# Heavy- and light-chain mutants of an Fv designed against a DUF2716 domain-containing protein

The Fv covers a mixed surface on a bacterial DUF2716 domain-containing protein: one side of a helix, a strand segment that turns through an asparagine and a glycine, and a patch of strands bearing glutamates and a tyrosine.

Target sequence: MEIYNINLNIHYSAPQEIWDKLERLYREMPNWNHFVNGCPQWYGSDGKLIEVSIESSGLQFYAELPSEEWNEWITLFKKSATKLLGYEVGEPEDGFEFHYYN

Starting Fv: VH: EVQLVQSGAEVKKPGASVKVSCKASGYTFRSYLIHWVRQAPGQGLEWIGGIQPNNGKTKYRQKFQGRVTMTADTSTSTVYMELSSLRSEDTAVYYCARLDDYPDSSYGFEPEVVWGQGTLVTVSS VL: DVQVTQSPSSLSASVGDRVTITCRSSQSFRYSSSKDPLSWYLHKPGKAPQLLIYEASKRFSGVPDRFSGSGSGTDFTLTISSLQPEDFATYYCMQILQRIITFGQGTKVEIK

All structures and binding effects come from evaluating computer-built interfaces, and none is measured. Numbering is sequential along each chain. Fv residues are marked heavy or light, and unmarked residues belong to the target.

At the start, CDR-L1 lies against the helix around W19 and E23, while CDR-H3 and CDR-L3 converge on N37. CDR-H1 and CDR-H2 reach the acidic patch of E51, E55 and E64. Each mutant is built on and compared with the working design, the best one so far.

## Heavy K57R

Heavy K57R is predicted to bind more weakly. The CDR-H2 lysine hydrogen-bonds to N5 and Q60, whereas the mutant cannot be placed reliably on the target. Arginine keeps the charge, so its broader head group may fit poorly, though no dependable contacts confirm this. The lysine stays.

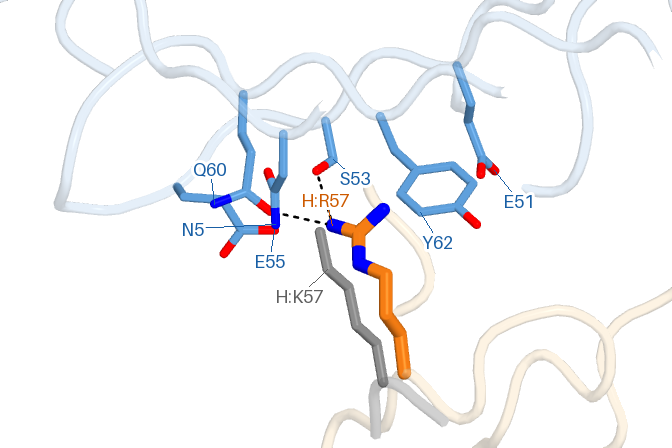
Heavy K57R, with the old side chain in gray, the new one in orange, and target residues including N5, E55 and Q60 in blue. Each close-up shows one of several predicted models, with close polar atoms joined by dashes; only those that persist from model to model count as bonds in the text.

## Heavy N54R

With heavy N54R, predicted affinity increases greatly. The asparagine only grazes L49, E51, Y62 and E64, while the arginine packs against L49 and Y62. Light Y31 also gains a hydrogen bond to the Y12 backbone. No salt bridge appears, so the benefit probably comes from a side chain long enough to cover the leucine and the aromatic ring. This mutant becomes the working design.

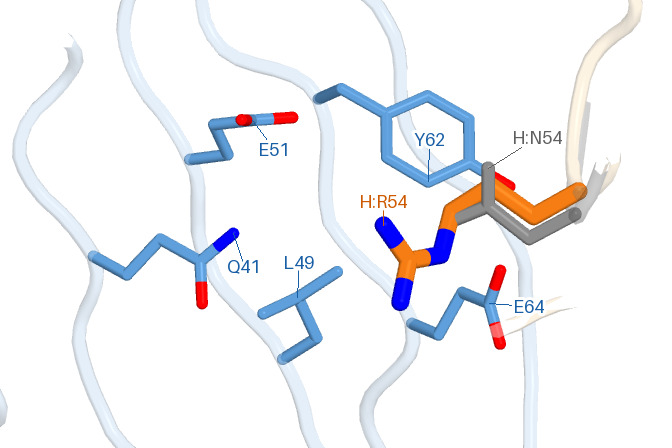
Heavy N54R beside target L49, E51, Y62 and E64.

## Heavy D101F

Computed binding goes down sharply with heavy D101F. In the working design, this CDR-H3 aspartate makes only marginal contact with V36 and N37. The mutant yields no trustworthy complex, so the contacts leave the loss unexplained, and the mutation is set aside.

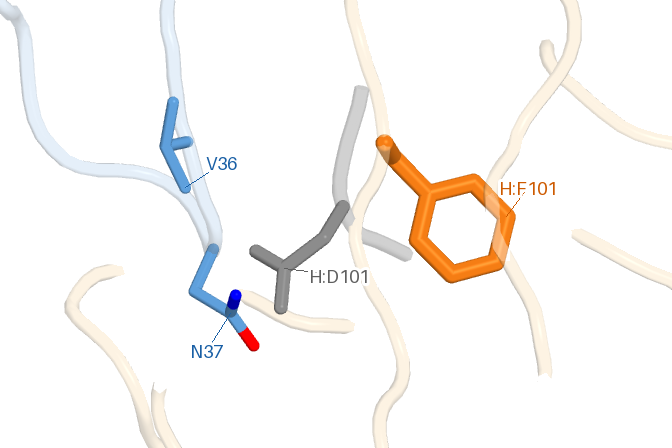
Heavy D101F, overlaid on the earlier design's pose, with target V36 and N37.

## Light L97F

Light L97F is predicted to bind more tightly. The CDR-L3 leucine brushes only N37, and the larger phenylalanine extends that loose contact to G38 and I54. Heavy D100 and the backbone of heavy D101 gain hydrogen bonds to N37. Bonds are lost from heavy H35 to N37, light Y31 to Y12 and light S34 to E23. Since the ring itself touches so little, the gain may reflect the loops resettling around N37. The mutation is carried forward.

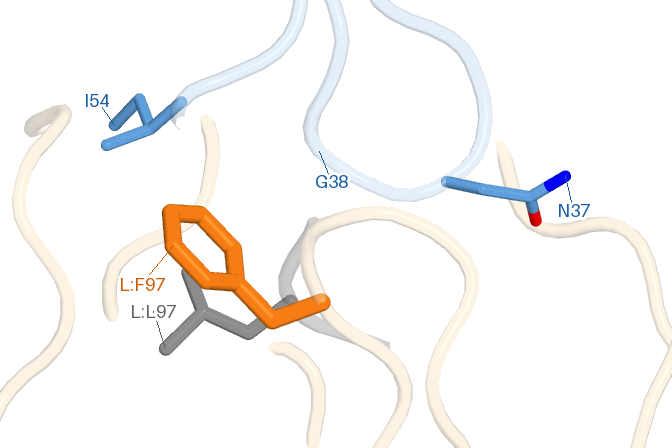
Light L97F near target N37, G38 and I54.

## Heavy D101F/P103S with light R99N

Predicted binding is stronger when heavy D101F/P103S and light R99N are combined. Heavy F101 loses the aspartate's side-chain bond to N37 but retains the backbone bonds. Heavy S103 replaces proline's packing on F35 with a backbone-to-backbone hydrogen bond, plausibly because serine has the amide hydrogen that proline lacks.

Light N99 gives up the arginine's salt bridges to E51 and E55 and its backbone bond to N37, instead packing against N37 and bonding to it through the side chain. Heavy K57 turns from N5 to S53 and E55, and heavy Q52 releases E51. No single mutation can be credited, but heavy D101F, damaging alone, is accommodated in this setting. All three are kept.

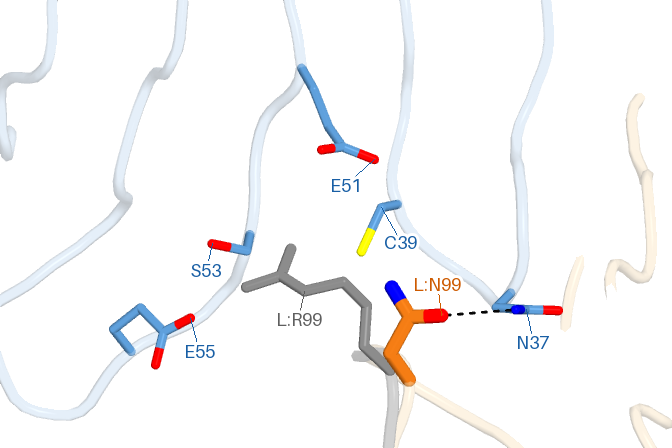
Light R99N with target N37, E51, S53 and E55.

## Heavy H35I/S103Q with light Y31N

Predicted affinity decreases steeply for heavy H35I/S103Q with light Y31N. Light Y31 nestles among W19, E23, Y26, F35, G38 and I54 and hydrogen-bonds to Y26, whereas the small asparagine holds no lasting contact. Heavy Q103 loses the backbone bond to F35, heavy I35 loses the histidine's faint contact with N37, and the Fv shifts on the target. Removing the tyrosine ring is a likely cause, although it is not tested alone. None of the three is retained.

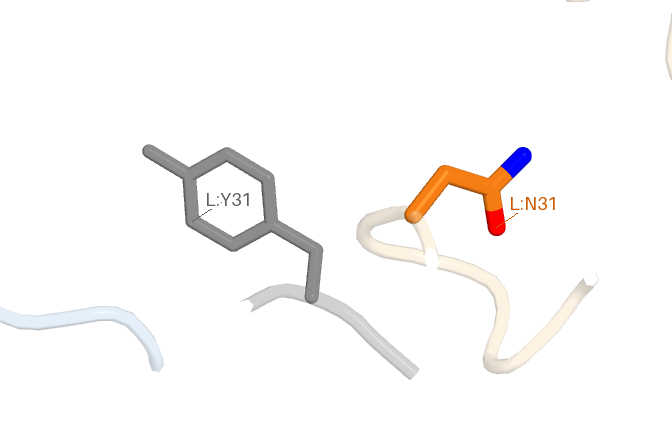
Light Y31N, with the previous Fv overlaid on the new pose.

## Light R30Y

Light R30Y leaves predicted binding essentially unchanged. Like the arginine, the tyrosine bonds to the Y12 backbone, holds Q16 through its own backbone and rests on W19. Added packing against I54 brings no evident benefit, and the positive charge appears dispensable. The working design keeps arginine.

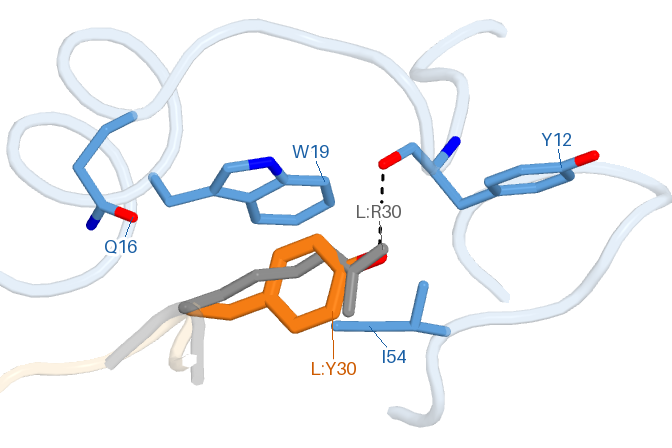
Light R30Y among target Y12, Q16, W19 and I54.

## Light S32D

Computed binding holds about level with light S32D. The backbone bond to E23 survives, while the serine's side-chain bond to E23 gives way to a salt bridge with R27 and packing on F35. These gains and losses may cancel, and serine remains.

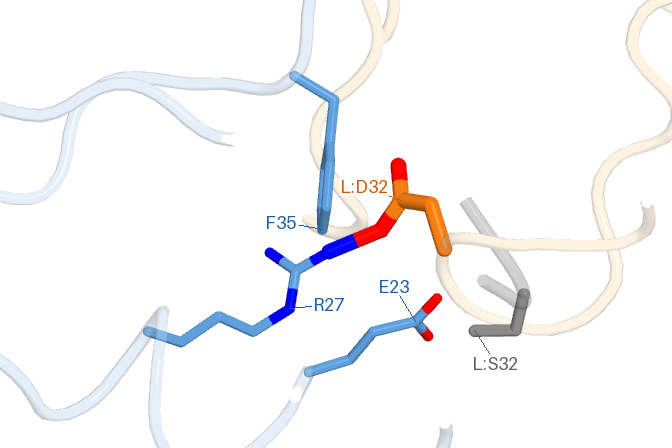
Light S32D next to target E23, R27 and F35.

## Heavy R30K/S103G with light N99R

The mutant carrying heavy R30K/S103G and light N99R is predicted to bind much more weakly. Heavy K30 scarcely reaches E64, the arginine's salt-bridge partner. Heavy G103 preserves the backbone bond to F35 but may loosen the loop. Light R99 abandons the asparagine's hold on N37 for E51, E55 and S53, and heavy K57 loses the latter two, which suggests that the two basic residues compete. The individual effects cannot be separated, and the mutant is dropped.

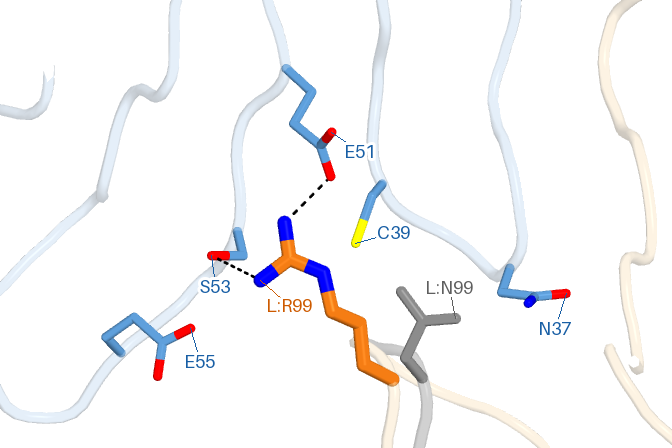
Light N99R with target N37, E51, S53 and E55.

## Heavy F101Y

Predicted affinity is about the same with heavy F101Y. Both residues engage N37 through the backbone, and the added hydroxyl finds no partner on the target. Phenylalanine is retained.

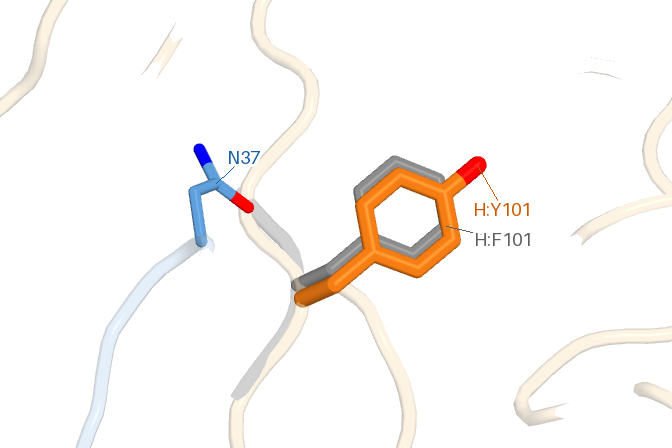
Heavy F101Y beside target N37.

## Heavy F101V with light S34L/Q98E

Heavy F101V with light S34L/Q98E makes predicted binding far weaker. In the working design, light Q98 packs against I54 and bonds to the backbones of N37, G38 and I54. Light S34 skims F35 and G38, and heavy F101 bonds to N37. The mutant has no reliable placement, so any explanation is tentative. Glutamate cannot donate hydrogen bonds as the glutamine amide does, leucine could crowd the turn, and branched valine could distort CDR-H3. The working design is unchanged.

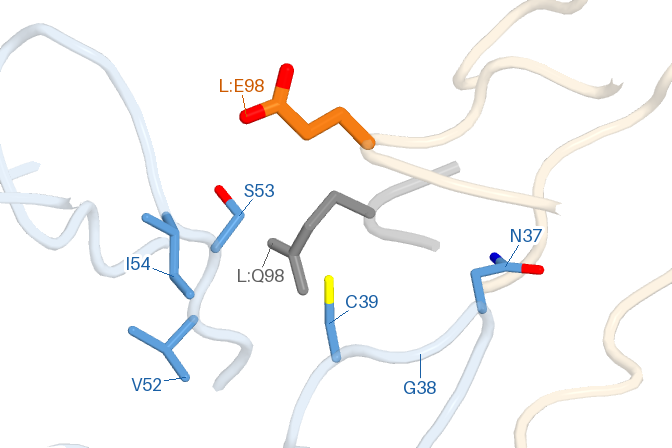
Light Q98E near target N37, G38, S53 and I54.

## Heavy S31E

Heavy S31E has no appreciable effect on computed binding. Neither serine nor glutamate makes persistent contact with the target from this CDR-H1 position, and the mutation is not adopted.

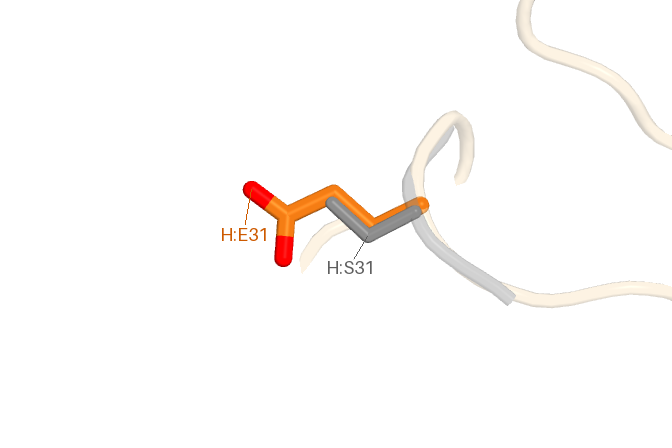
Heavy S31E, with no target residue near enough to draw.

## Heavy Y102L

Computed binding goes down markedly with heavy Y102L. The CDR-H3 tyrosine spans H34 and V36, but leucine reaches only H34. Heavy D100 gains a bond to N37, yet heavy L99 loses one, and packing disappears between light F97 and I54 and between light N99 and N37. The broad ring probably both covers the strand and helps seat the neighboring loops. Tyrosine stays.

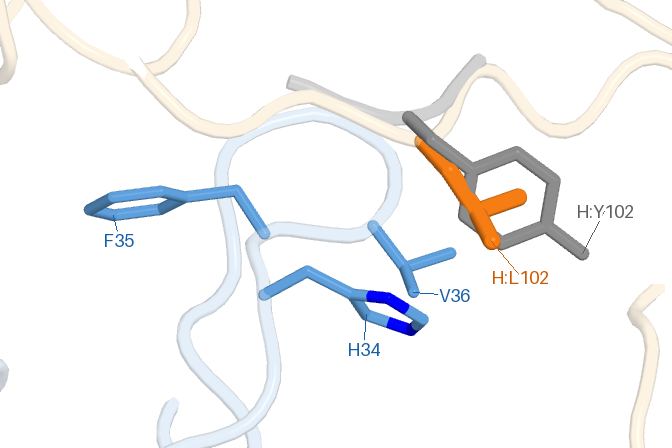
Heavy Y102L against target H34, F35 and V36.

## Heavy F101Y with light S32A/I96T

Predicted affinity decreases greatly for heavy F101Y with light S32A/I96T. Heavy Y101 keeps its backbone bonds and light T96 still packs against N37, but light A32 has no hydroxyl to offer E23. Heavy L99 loses its bond to N37, and light F97 and light N99 lose packing on the turn, despite new heavy-chain contacts with E51, N37 and R27. Because heavy F101Y is neutral alone, the light-chain mutations are the likelier cause, singly or in combination. The mutant is not kept.

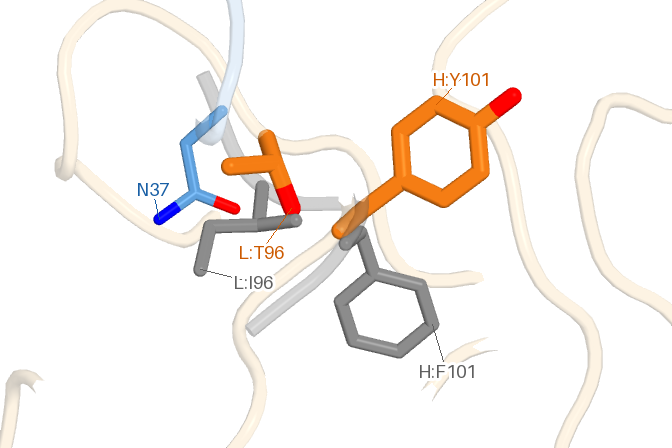
Heavy F101Y and light I96T around target N37.

## Heavy R54L

Heavy R54L is predicted to bind more weakly. Leucine keeps the packing on Y62 but loses L49. Together with the loose fit of the original asparagine, this suggests that reach matters more here than hydrophobicity, although attraction to nearby glutamates may also favor arginine. The arginine is retained.

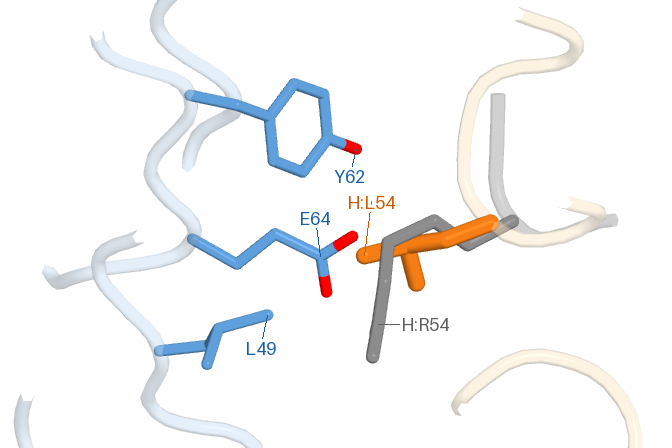
Heavy R54L beside target L49, Y62 and E64.

## Heavy N54R/D101F/P103S with light L97F/R99N

The best design of the series carries heavy N54R/D101F/P103S and light L97F/R99N. It is predicted to bind much more tightly than the starting Fv, and its interface is modelled with confidence.

Final Fv: VH: EVQLVQSGAEVKKPGASVKVSCKASGYTFRSYLIHWVRQAPGQGLEWIGGIQPRNGKTKYRQKFQGRVTMTADTSTSTVYMELSSLRSEDTAVYYCARLDFYSDSSYGFEPEVVWGQGTLVTVSS VL: DVQVTQSPSSLSASVGDRVTITCRSSQSFRYSSSKDPLSWYLHKPGKAPQLLIYEASKRFSGVPDRFSGSGSGTDFTLTISSLQPEDFATYYCMQIFQNIITFGQGTKVEIK

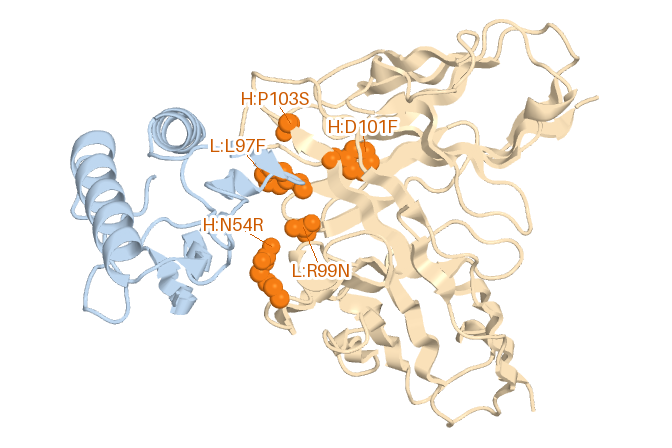
The final complex, with the target in pale blue, the Fv in pale orange and side chains that differ from the start as orange spheres.

The predictions favor a binder that encloses N37 and its adjoining strand. CDR-H3 supplies backbone hydrogen bonds from heavy L99, F101 and S103, with an aromatic ring at heavy 102 across H34 and V36. Phenylalanine and tyrosine serve about equally at heavy 101. CDR-L3 adds hydrophobic packing from light I96 and F97 and neutral amides at light 98 and 99.

On the acidic patch, the predictions favor long basic side chains: arginine at heavy 54 over L49 and Y62, lysine at heavy 57, and salt bridges from heavy R30 to E64 and heavy K59 to E55. Along the helix, the preferred design has a large aromatic at light 31 and small hydrogen-bonding residues at light 32 and 33. Light 30 accepts tyrosine, and heavy 31 accepts glutamate.

The clearest changes to avoid are shorter side chains at heavy 54, arginine at heavy 57 and leucine at heavy 102. Shrinking light Y31, making light 96 polar and placing a charge at light 98 or 99 also look unfavorable, although that evidence comes only from combined mutations.